Student: The target is a bacterial acylphosphatase, a small enzyme that hydrolyses acyl phosphates.

Its sequence is: MPIEHYKITVKGRVQGVFFRASTQKKASQLAVKGAVKNTPAGDVEIIATGEKKALQKFIQWCHKGPLAAKVTEVIVEPFTGSVDHTSFIIIKH

The starting minibinder, 92 residues long, is: DDGDSPHTKLQMLFLELSMKLLKKLKKRSLRAYRRAKRIFKRIVRRIARMKAAGKTKRQIVRWLARALRREFRGFSRRTRRRVRRMIRRLQQ

This is the structural model for those sequences.
Amino acid sequence: MPIEHYKITVKGRVQGVFFRASTQKKASQLAVKGAVKNTPAGDVEIIATGEKKALQKFIQWCHKGPLAAKVTEVIVEPFTGSVDHTSFIIIKH
Amino acid sequence: DDGDSPHTKLQMLFLELSMKLLKKLKKRSLRAYRRAKRIFKRIVRRIARMKAAGKTKRQIVRWLARALRREFRGFSRRTRRRVRRMIRRLQQ
Repeated sequence: MPIEHYKITVKGRVQGVFFRASTQKKASQLAVKGAVKNTPAGDVEIIATGEKKALQKFIQWCHKGPLAAKVTEVIVEPFTGSVDHTSFIIIKH
Repeated sequence: DDGDSPHTKLQMLFLELSMKLLKKLKKRSLRAYRRAKRIFKRIVRRIARMKAAGKTKRQIVRWLARALRREFRGFSRRTRRRVRRMIRRLQQ
């Protein structure tokens, strides 16, 4: 079962619309581990680890987001940093 | 913005209940569906702003109950009944 690690940047009207909480729920449903945070630039940034098929479904969801979100772009990059997440967390700053 | 906070639980419950109501409306009236969708989107943004402004969960639920009753006043009797049930769920 191939495990992949991605950095996902979600752009658009994505802050102040419950995006982070919705991401955590979706990740849990798909057994995706990692973290999500808001960035100062107005984006949502996600580190996601999981099976290839689960990550494909997760990324597909990121293009839609929760009800009030307006996603204009999803940037997916391989993540090469340290990955030791055992759950999916929201990072607060 | 803690994932386990009372605010987060309220926000996710509201999204769940609003999506369920929207699904039922879409089957009966596209016009009612579109109007309700706009209302729910505004409410999502307002709840996020109230949370950021330091409002408590209790304050937000009180406002939310009033807003839902107001915004859906002109909808069908069946829809208003569903909204009242939604309010009760949110107040628990």

Which site does it cover?

Tutor: It lies across two target loops, one carrying Gly16, Val17 and Phe18, the other Pro66, Leu67 and Ala68, and a helical stretch from Arg20 to Lys25. The binder's first two helices supply most contacts. Every structure and change in binding here is computed, and none is measured.

Student: Each mutant is compared with the parent, the best design so far. In binder helix 1, Gln11 rests on target Phe18, and Met12 on target Ala21, Ser22 and Lys25. Were the binder to carry Gln11 to Ile and Met12 to Ile, how would it fare?

Tutor: Likely better, by prediction, so this becomes the parent. Ile11 keeps Phe18, while Ile12 keeps Ala21 and Lys25. Elsewhere, binder Phe40 gains target Leu67 and binder Lys51 gains Phe18, though other contacts lapse. Removing a polar amide beside an aromatic ring may help, but this pair cannot apportion credit.

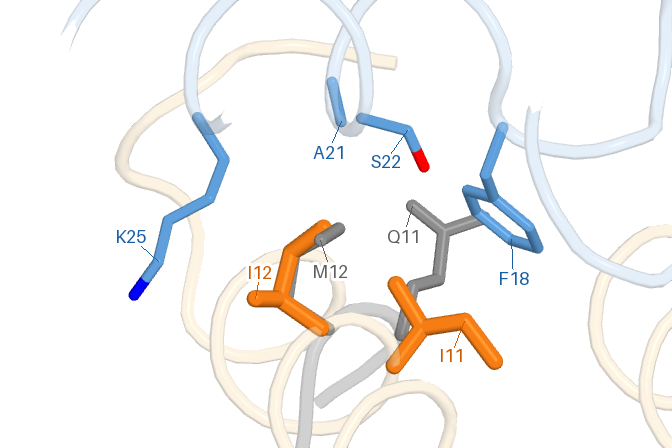
Gln11 to Ile and Met12 to Ile, with old side chains gray, new ones orange, and target Phe18, Ala21, Ser22 and Lys25 blue. These views use one predicted model apiece and draw its polar contacts as dashes; the text follows the consensus of the predictions, so the two can differ.

Student: Binder Asp1, in the opening loop, forms a salt bridge with target Arg20. What does Asp1 to Glu do to predicted affinity?

Tutor: Predicted affinity holds steady, and the parent stays. Glu1 only grazes target Arg20, Ile90 and Lys92, suggesting that the terminal bridge contributes little.

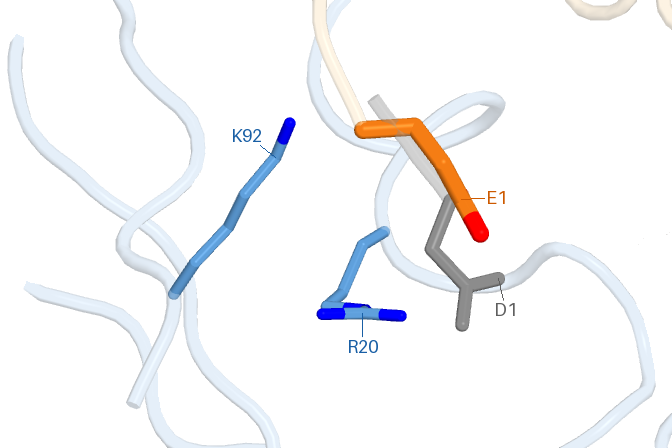
Asp1 to Glu, with target Arg20 and Lys92.

Student: In binder helix 2, Lys41 lies against target Leu67, and Arg45 near the similarly charged target Arg13. Is Lys41 to Trp with Arg45 to Lys a gain, a loss or neutral?

Tutor: A predicted loss. Trp41 shifts to target Ala68 and hydrogen-bonds to its backbone, while Lys45 still faces Arg13. Both position 41 and binder Leu22 lose Leu67, which may be the cost, though neither mutation is isolated.

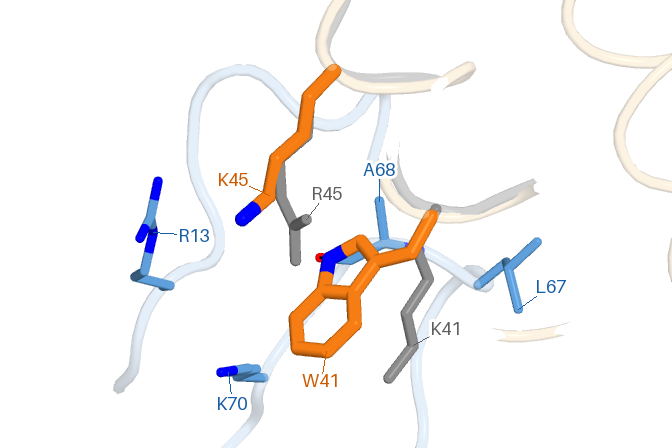
Lys41 to Trp and Arg45 to Lys, with target Arg13, Leu67, Ala68 and Lys70.

Student: Binder Ile11 sits against target Phe18. How would Ile11 to Ala fare against the parent?

Tutor: It is predicted to do far better, and becomes the parent. Ala11 still meets Phe18, and binder Ile12 now reaches target Ser22. Probably branched isoleucine crowds the ring, whereas a methyl group lets the helix settle. Alanine also favors helices.

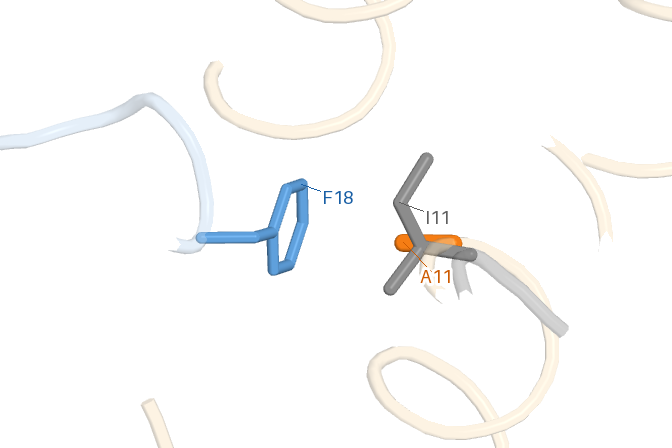
Ile11 to Ala, with target Phe18.

Student: In this parent, binder Asp1 only brushes target Lys92. Describe the change in predicted affinity from Asp1 to Trp.

Tutor: Predicted affinity falls. Trp1 spreads over target Arg20, Ala21, Ile90 and Lys92, with a backbone hydrogen bond to Lys92. These added contacts do not explain the decline.

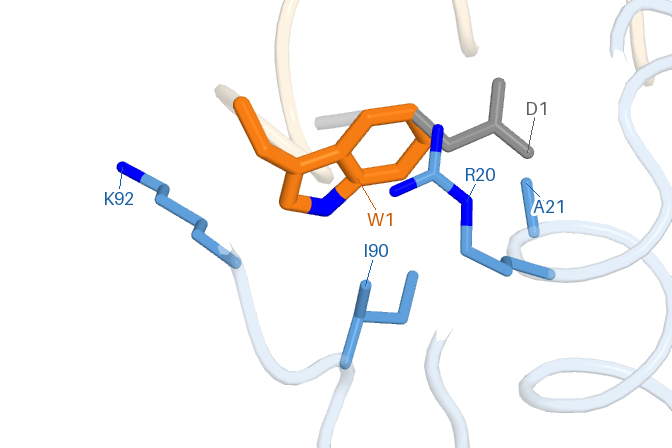
Asp1 to Trp, the old binder overlaid on the new pose, with target Arg20, Ala21, Ile90 and Lys92.

Student: Binder Ile12 covers target Ala21, Ser22 and Lys25. Would you label Ile12 to Asp gain, loss or neutral?

Tutor: A large predicted loss. Asp12 hardly reaches Lys25, despite their opposite charges. A short carboxylate probably cannot replace the nonpolar packing, and is costly to withdraw from water.

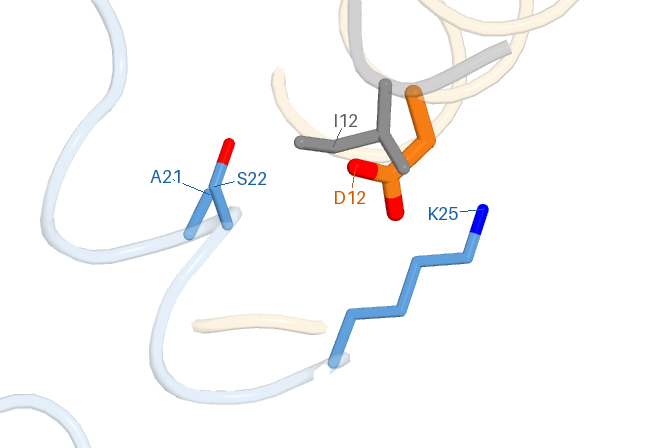
Ile12 to Asp, with target Ala21, Ser22 and Lys25.

Student: Binder Leu15 lightly touches target Phe18, Ser22, Pro66 and Leu67, while binder Ile47 leans on Phe18. How would Leu15 to Val with Ile47 to Met fare?

Tutor: Far worse than the parent, by prediction. Met47 keeps Phe18, but Val15 only skims Leu67, and binder Leu22 loses its packing there. Valine, shorter and less suited to helices, may fill the space poorly, although Met47 could share the blame.

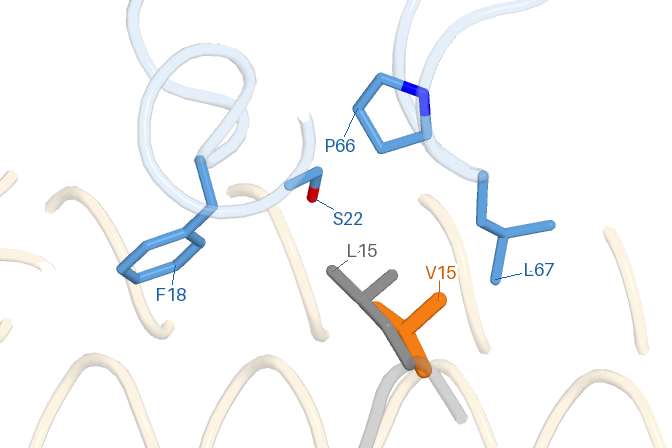
Leu15 to Val, with target Phe18, Ser22, Pro66 and Leu67.

Student: Binder Ala11 meets target Phe18, and binder Ile12 meets target Ala21, Ser22 and Lys25. How does predicted affinity respond to Ala11 to Glu with Ile12 to Lys?

Tutor: Predicted affinity is about unchanged, so the parent remains. Glu11 contacts Phe18 and Ala21. Lys12 runs along target Ala21, Gln24 and Lys25, hydrogen-bonding to Gln24. These flexible chains may pack with their carbons while leaving their charges exposed, or their effects may cancel.

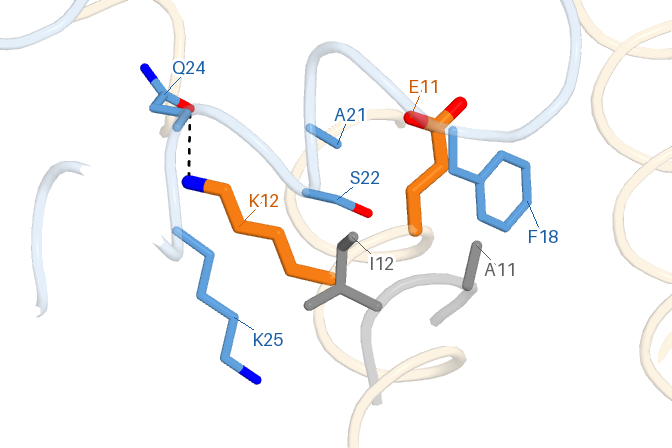
Ala11 to Glu and Ile12 to Lys, with target Phe18, Ala21, Ser22, Gln24 and Lys25.

Student: Binder Ala11 rests on target Phe18, which binder Leu15 only grazes. Is Ala11 to Pro with Leu15 to Ile a gain, a loss or neutral?

Tutor: A loss in predicted binding. Both new residues contact Phe18, as does binder Val44. Proline lacks the backbone hydrogen a helix uses, so distortion is plausible, but branching at Ile15 could also matter.

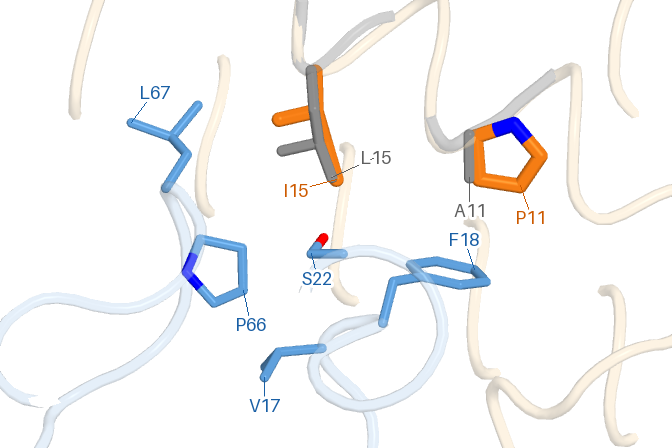
Ala11 to Pro and Leu15 to Ile, with target Val17, Phe18, Ser22, Pro66 and Leu67.

Student: Binder Ile12 lies on target Ala21, Ser22 and Lys25. Were the binder to carry Ile12 to Met, restoring the starting residue, how would it fare?

Tutor: Likely better in predicted binding, and this becomes the parent. Met12 touches the same residues. Binder Asp1 regains its salt bridge with target Arg20, while binder Glu16 loses one with Lys25. Unbranched methionine may follow this surface more comfortably.

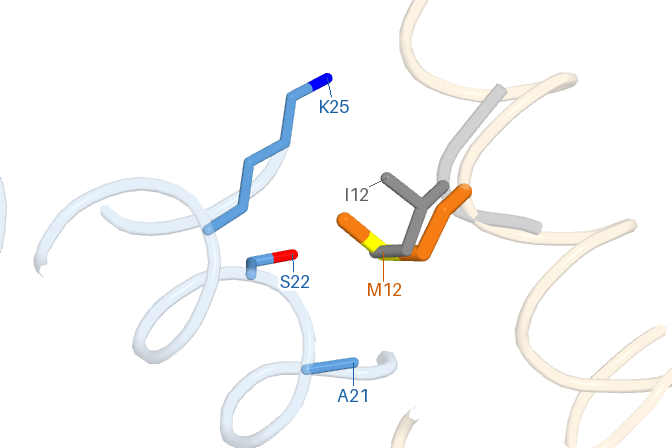
Ile12 to Met, with target Ala21, Ser22 and Lys25.

Student: Phe40, in binder helix 2, presses against target Leu67. Describe the predicted effect of Phe40 to Leu.

Tutor: Predicted affinity stays level, and Phe40 is retained. Leu40 scarcely reaches Leu67, while binder Glu16 again bridges to target Lys25. The other binder residues around Leu67 may make the ring dispensable.

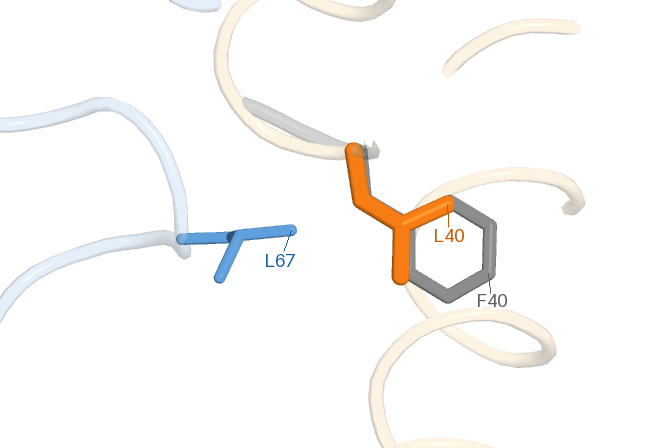
Phe40 to Leu, with target Leu67.

Student: Thr8, in binder helix 1, skims target Phe18 and Ala21. Ala48, in helix 2, nestles against target Gly16 and Phe18. How would you label Thr8 to Gly with Ala48 to Gly?

Tutor: As a predicted loss. Gly8 has no lasting contact, and Gly48 only brushes Gly16 and Phe18. Glycine removes packing surface and tends to loosen helices, which could hurt at either position.

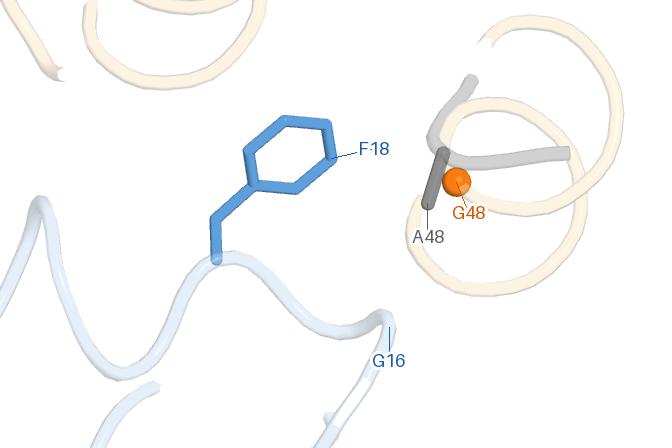
Ala48 to Gly, with target Gly16 and Phe18.

Student: Binder Met12 spans target Ala21, Ser22 and Lys25, and binder Glu16 just reaches Lys25. How would Met12 to Ile with Glu16 to Ala fare?

Tutor: The prediction is worse than the parent. Ile12 loses Ser22, and Ala16 remains marginal to Lys25. That fits the earlier preference for methionine, though removing a negative charge near Lys25 may contribute.

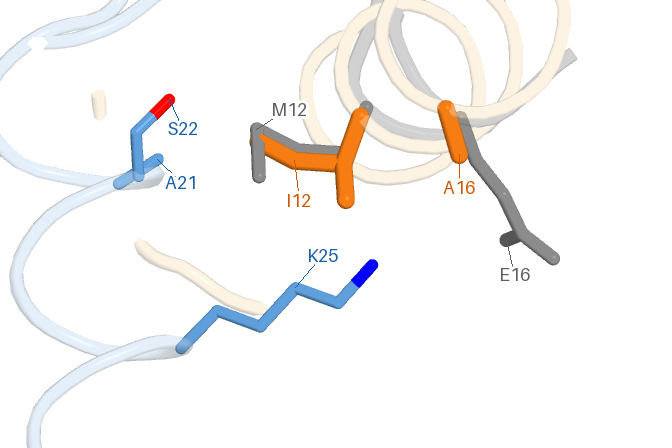
Met12 to Ile and Glu16 to Ala, with target Ala21, Ser22 and Lys25.

Student: Binder Lys41 lies along target Leu67. What happens to predicted affinity with Lys41 to Phe?

Tutor: Predicted affinity drops. Phe41 contacts target Arg13 and Ala68 instead. Tryptophan also leaves Leu67, so lysine's flexible carbon chain seems to reach it in a way these rings do not.

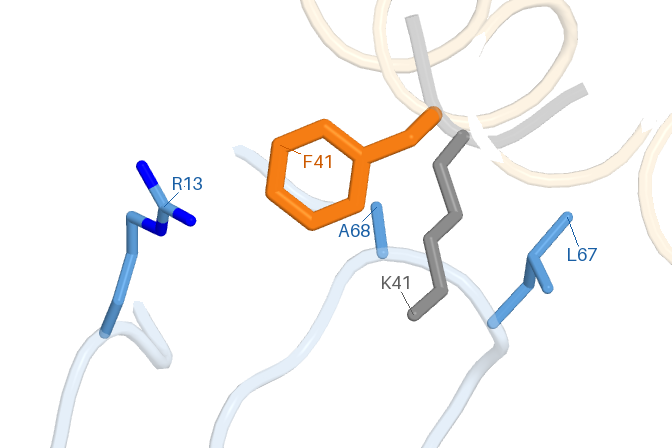
Lys41 to Phe, with target Arg13, Leu67 and Ala68.

Student: Ala52, in binder helix 2, has no persistent target contact. Is Ala52 to Asp a gain, a loss or neutral?

Tutor: Neutral, as computed, leaving the parent in place. Asp52 finds no target partner either, so its charge is probably too distant to matter.

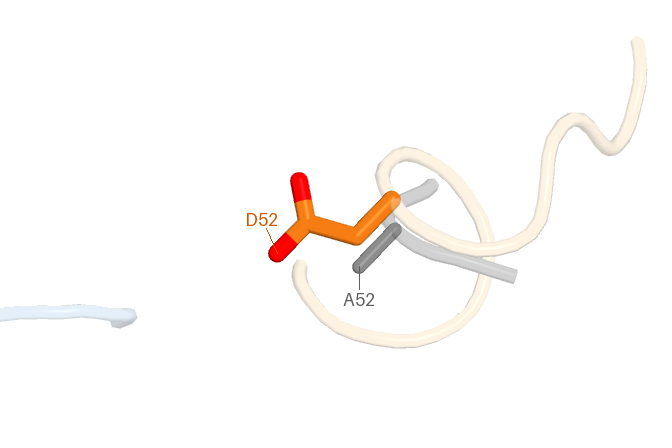
Ala52 to Asp, with no target residue close enough to draw.

Student: Were that same noncontacting position to carry Ala52 to Glu, how would the binder fare?

Tutor: It is expected to be on par with the parent, which stays. The longer chain still makes no stable contact. Binder Asp2 loses its salt bridge with target Lys92, apparently at little cost.

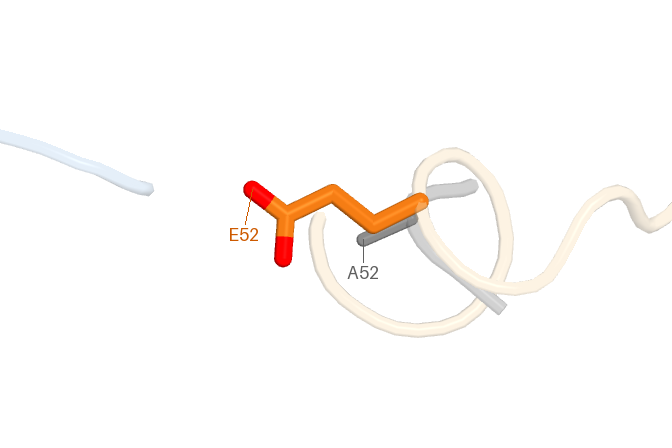
Ala52 to Glu, with no target residue near enough to show.

Student: Binder Leu15 sits loosely among target Phe18, Ser22, Pro66 and Leu67. Describe the change in predicted affinity from Leu15 to Phe.

Tutor: Predicted affinity falls. Phe15 packs against Phe18, Pro66 and Leu67, but binder Met12 trades target Ser22 and Lys25 for Phe18, and binder Met19 loses Leu67. The ring seems to win its contacts by displacing its neighbors.

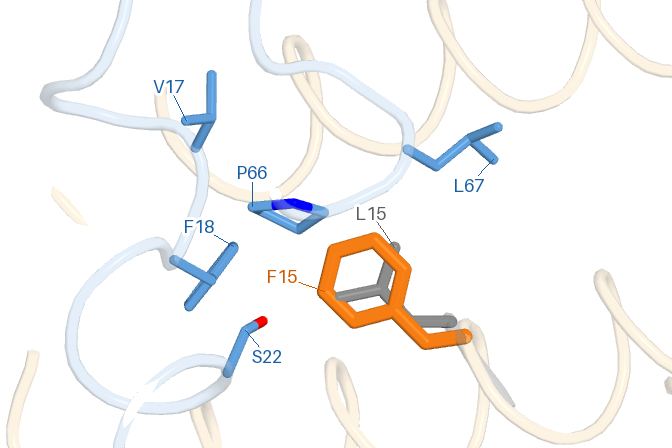
Leu15 to Phe, with target Val17, Phe18, Ser22, Pro66 and Leu67.

Student: Which design ranks best overall?

Tutor: The parent with Ala11 and Met12: DDGDSPHTKLAMLFLELSMKLLKKLKKRSLRAYRRAKRIFKRIVRRIARMKAAGKTKRQIVRWLARALRREFRGFSRRTRRRVRRMIRRLQQ

It is predicted to bind far better than the start, with a confidently modelled interface. Because position 12 returns to methionine, the whole difference is Gln11 to Ala.

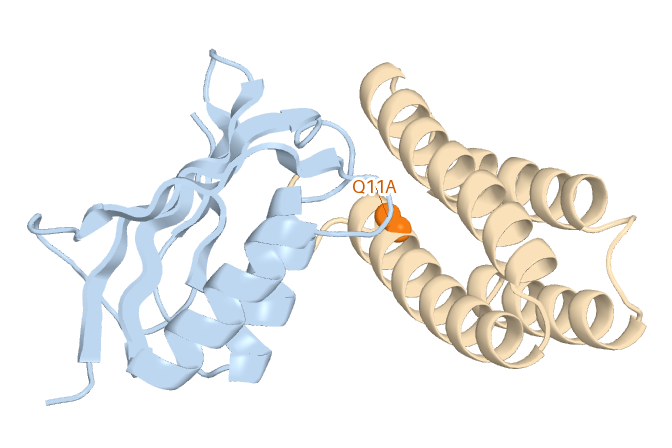
The final complex, target pale blue and binder pale orange, with the side chain that differs from the start as orange spheres.

Student: What does this target want from a binder?

Tutor: The predictions favor close, uncrowded nonpolar packing. Around target Phe18, they favor small Ala11 on the binder, accompanied by Ile47 and Ala48. Against target Ala21, Ser22 and Lys25, they favor a long, flexible chain at binder position 12: methionine ranks above isoleucine, and aspartate far below. Lysine there, paired with Glu11, only matches the Ala11 and Ile12 pair.

Target Leu67 is surrounded by binder Met19, Leu22, Lys37, Phe40 and Lys41, while binder Val44 covers target Val17 and Ala68. Binder position 40 tolerates leucine, but the predictions favor keeping Lys41 and Leu15, since every mutant altering either ranks lower.

They disfavor aromatic rings at binder positions 1, 15 and 41, even when these add contacts. Proline or glycine in the contacting helices also looks unfavorable, though that evidence comes from paired mutations. Swapping acids at position 1 or adding one at 52 brings no predicted benefit.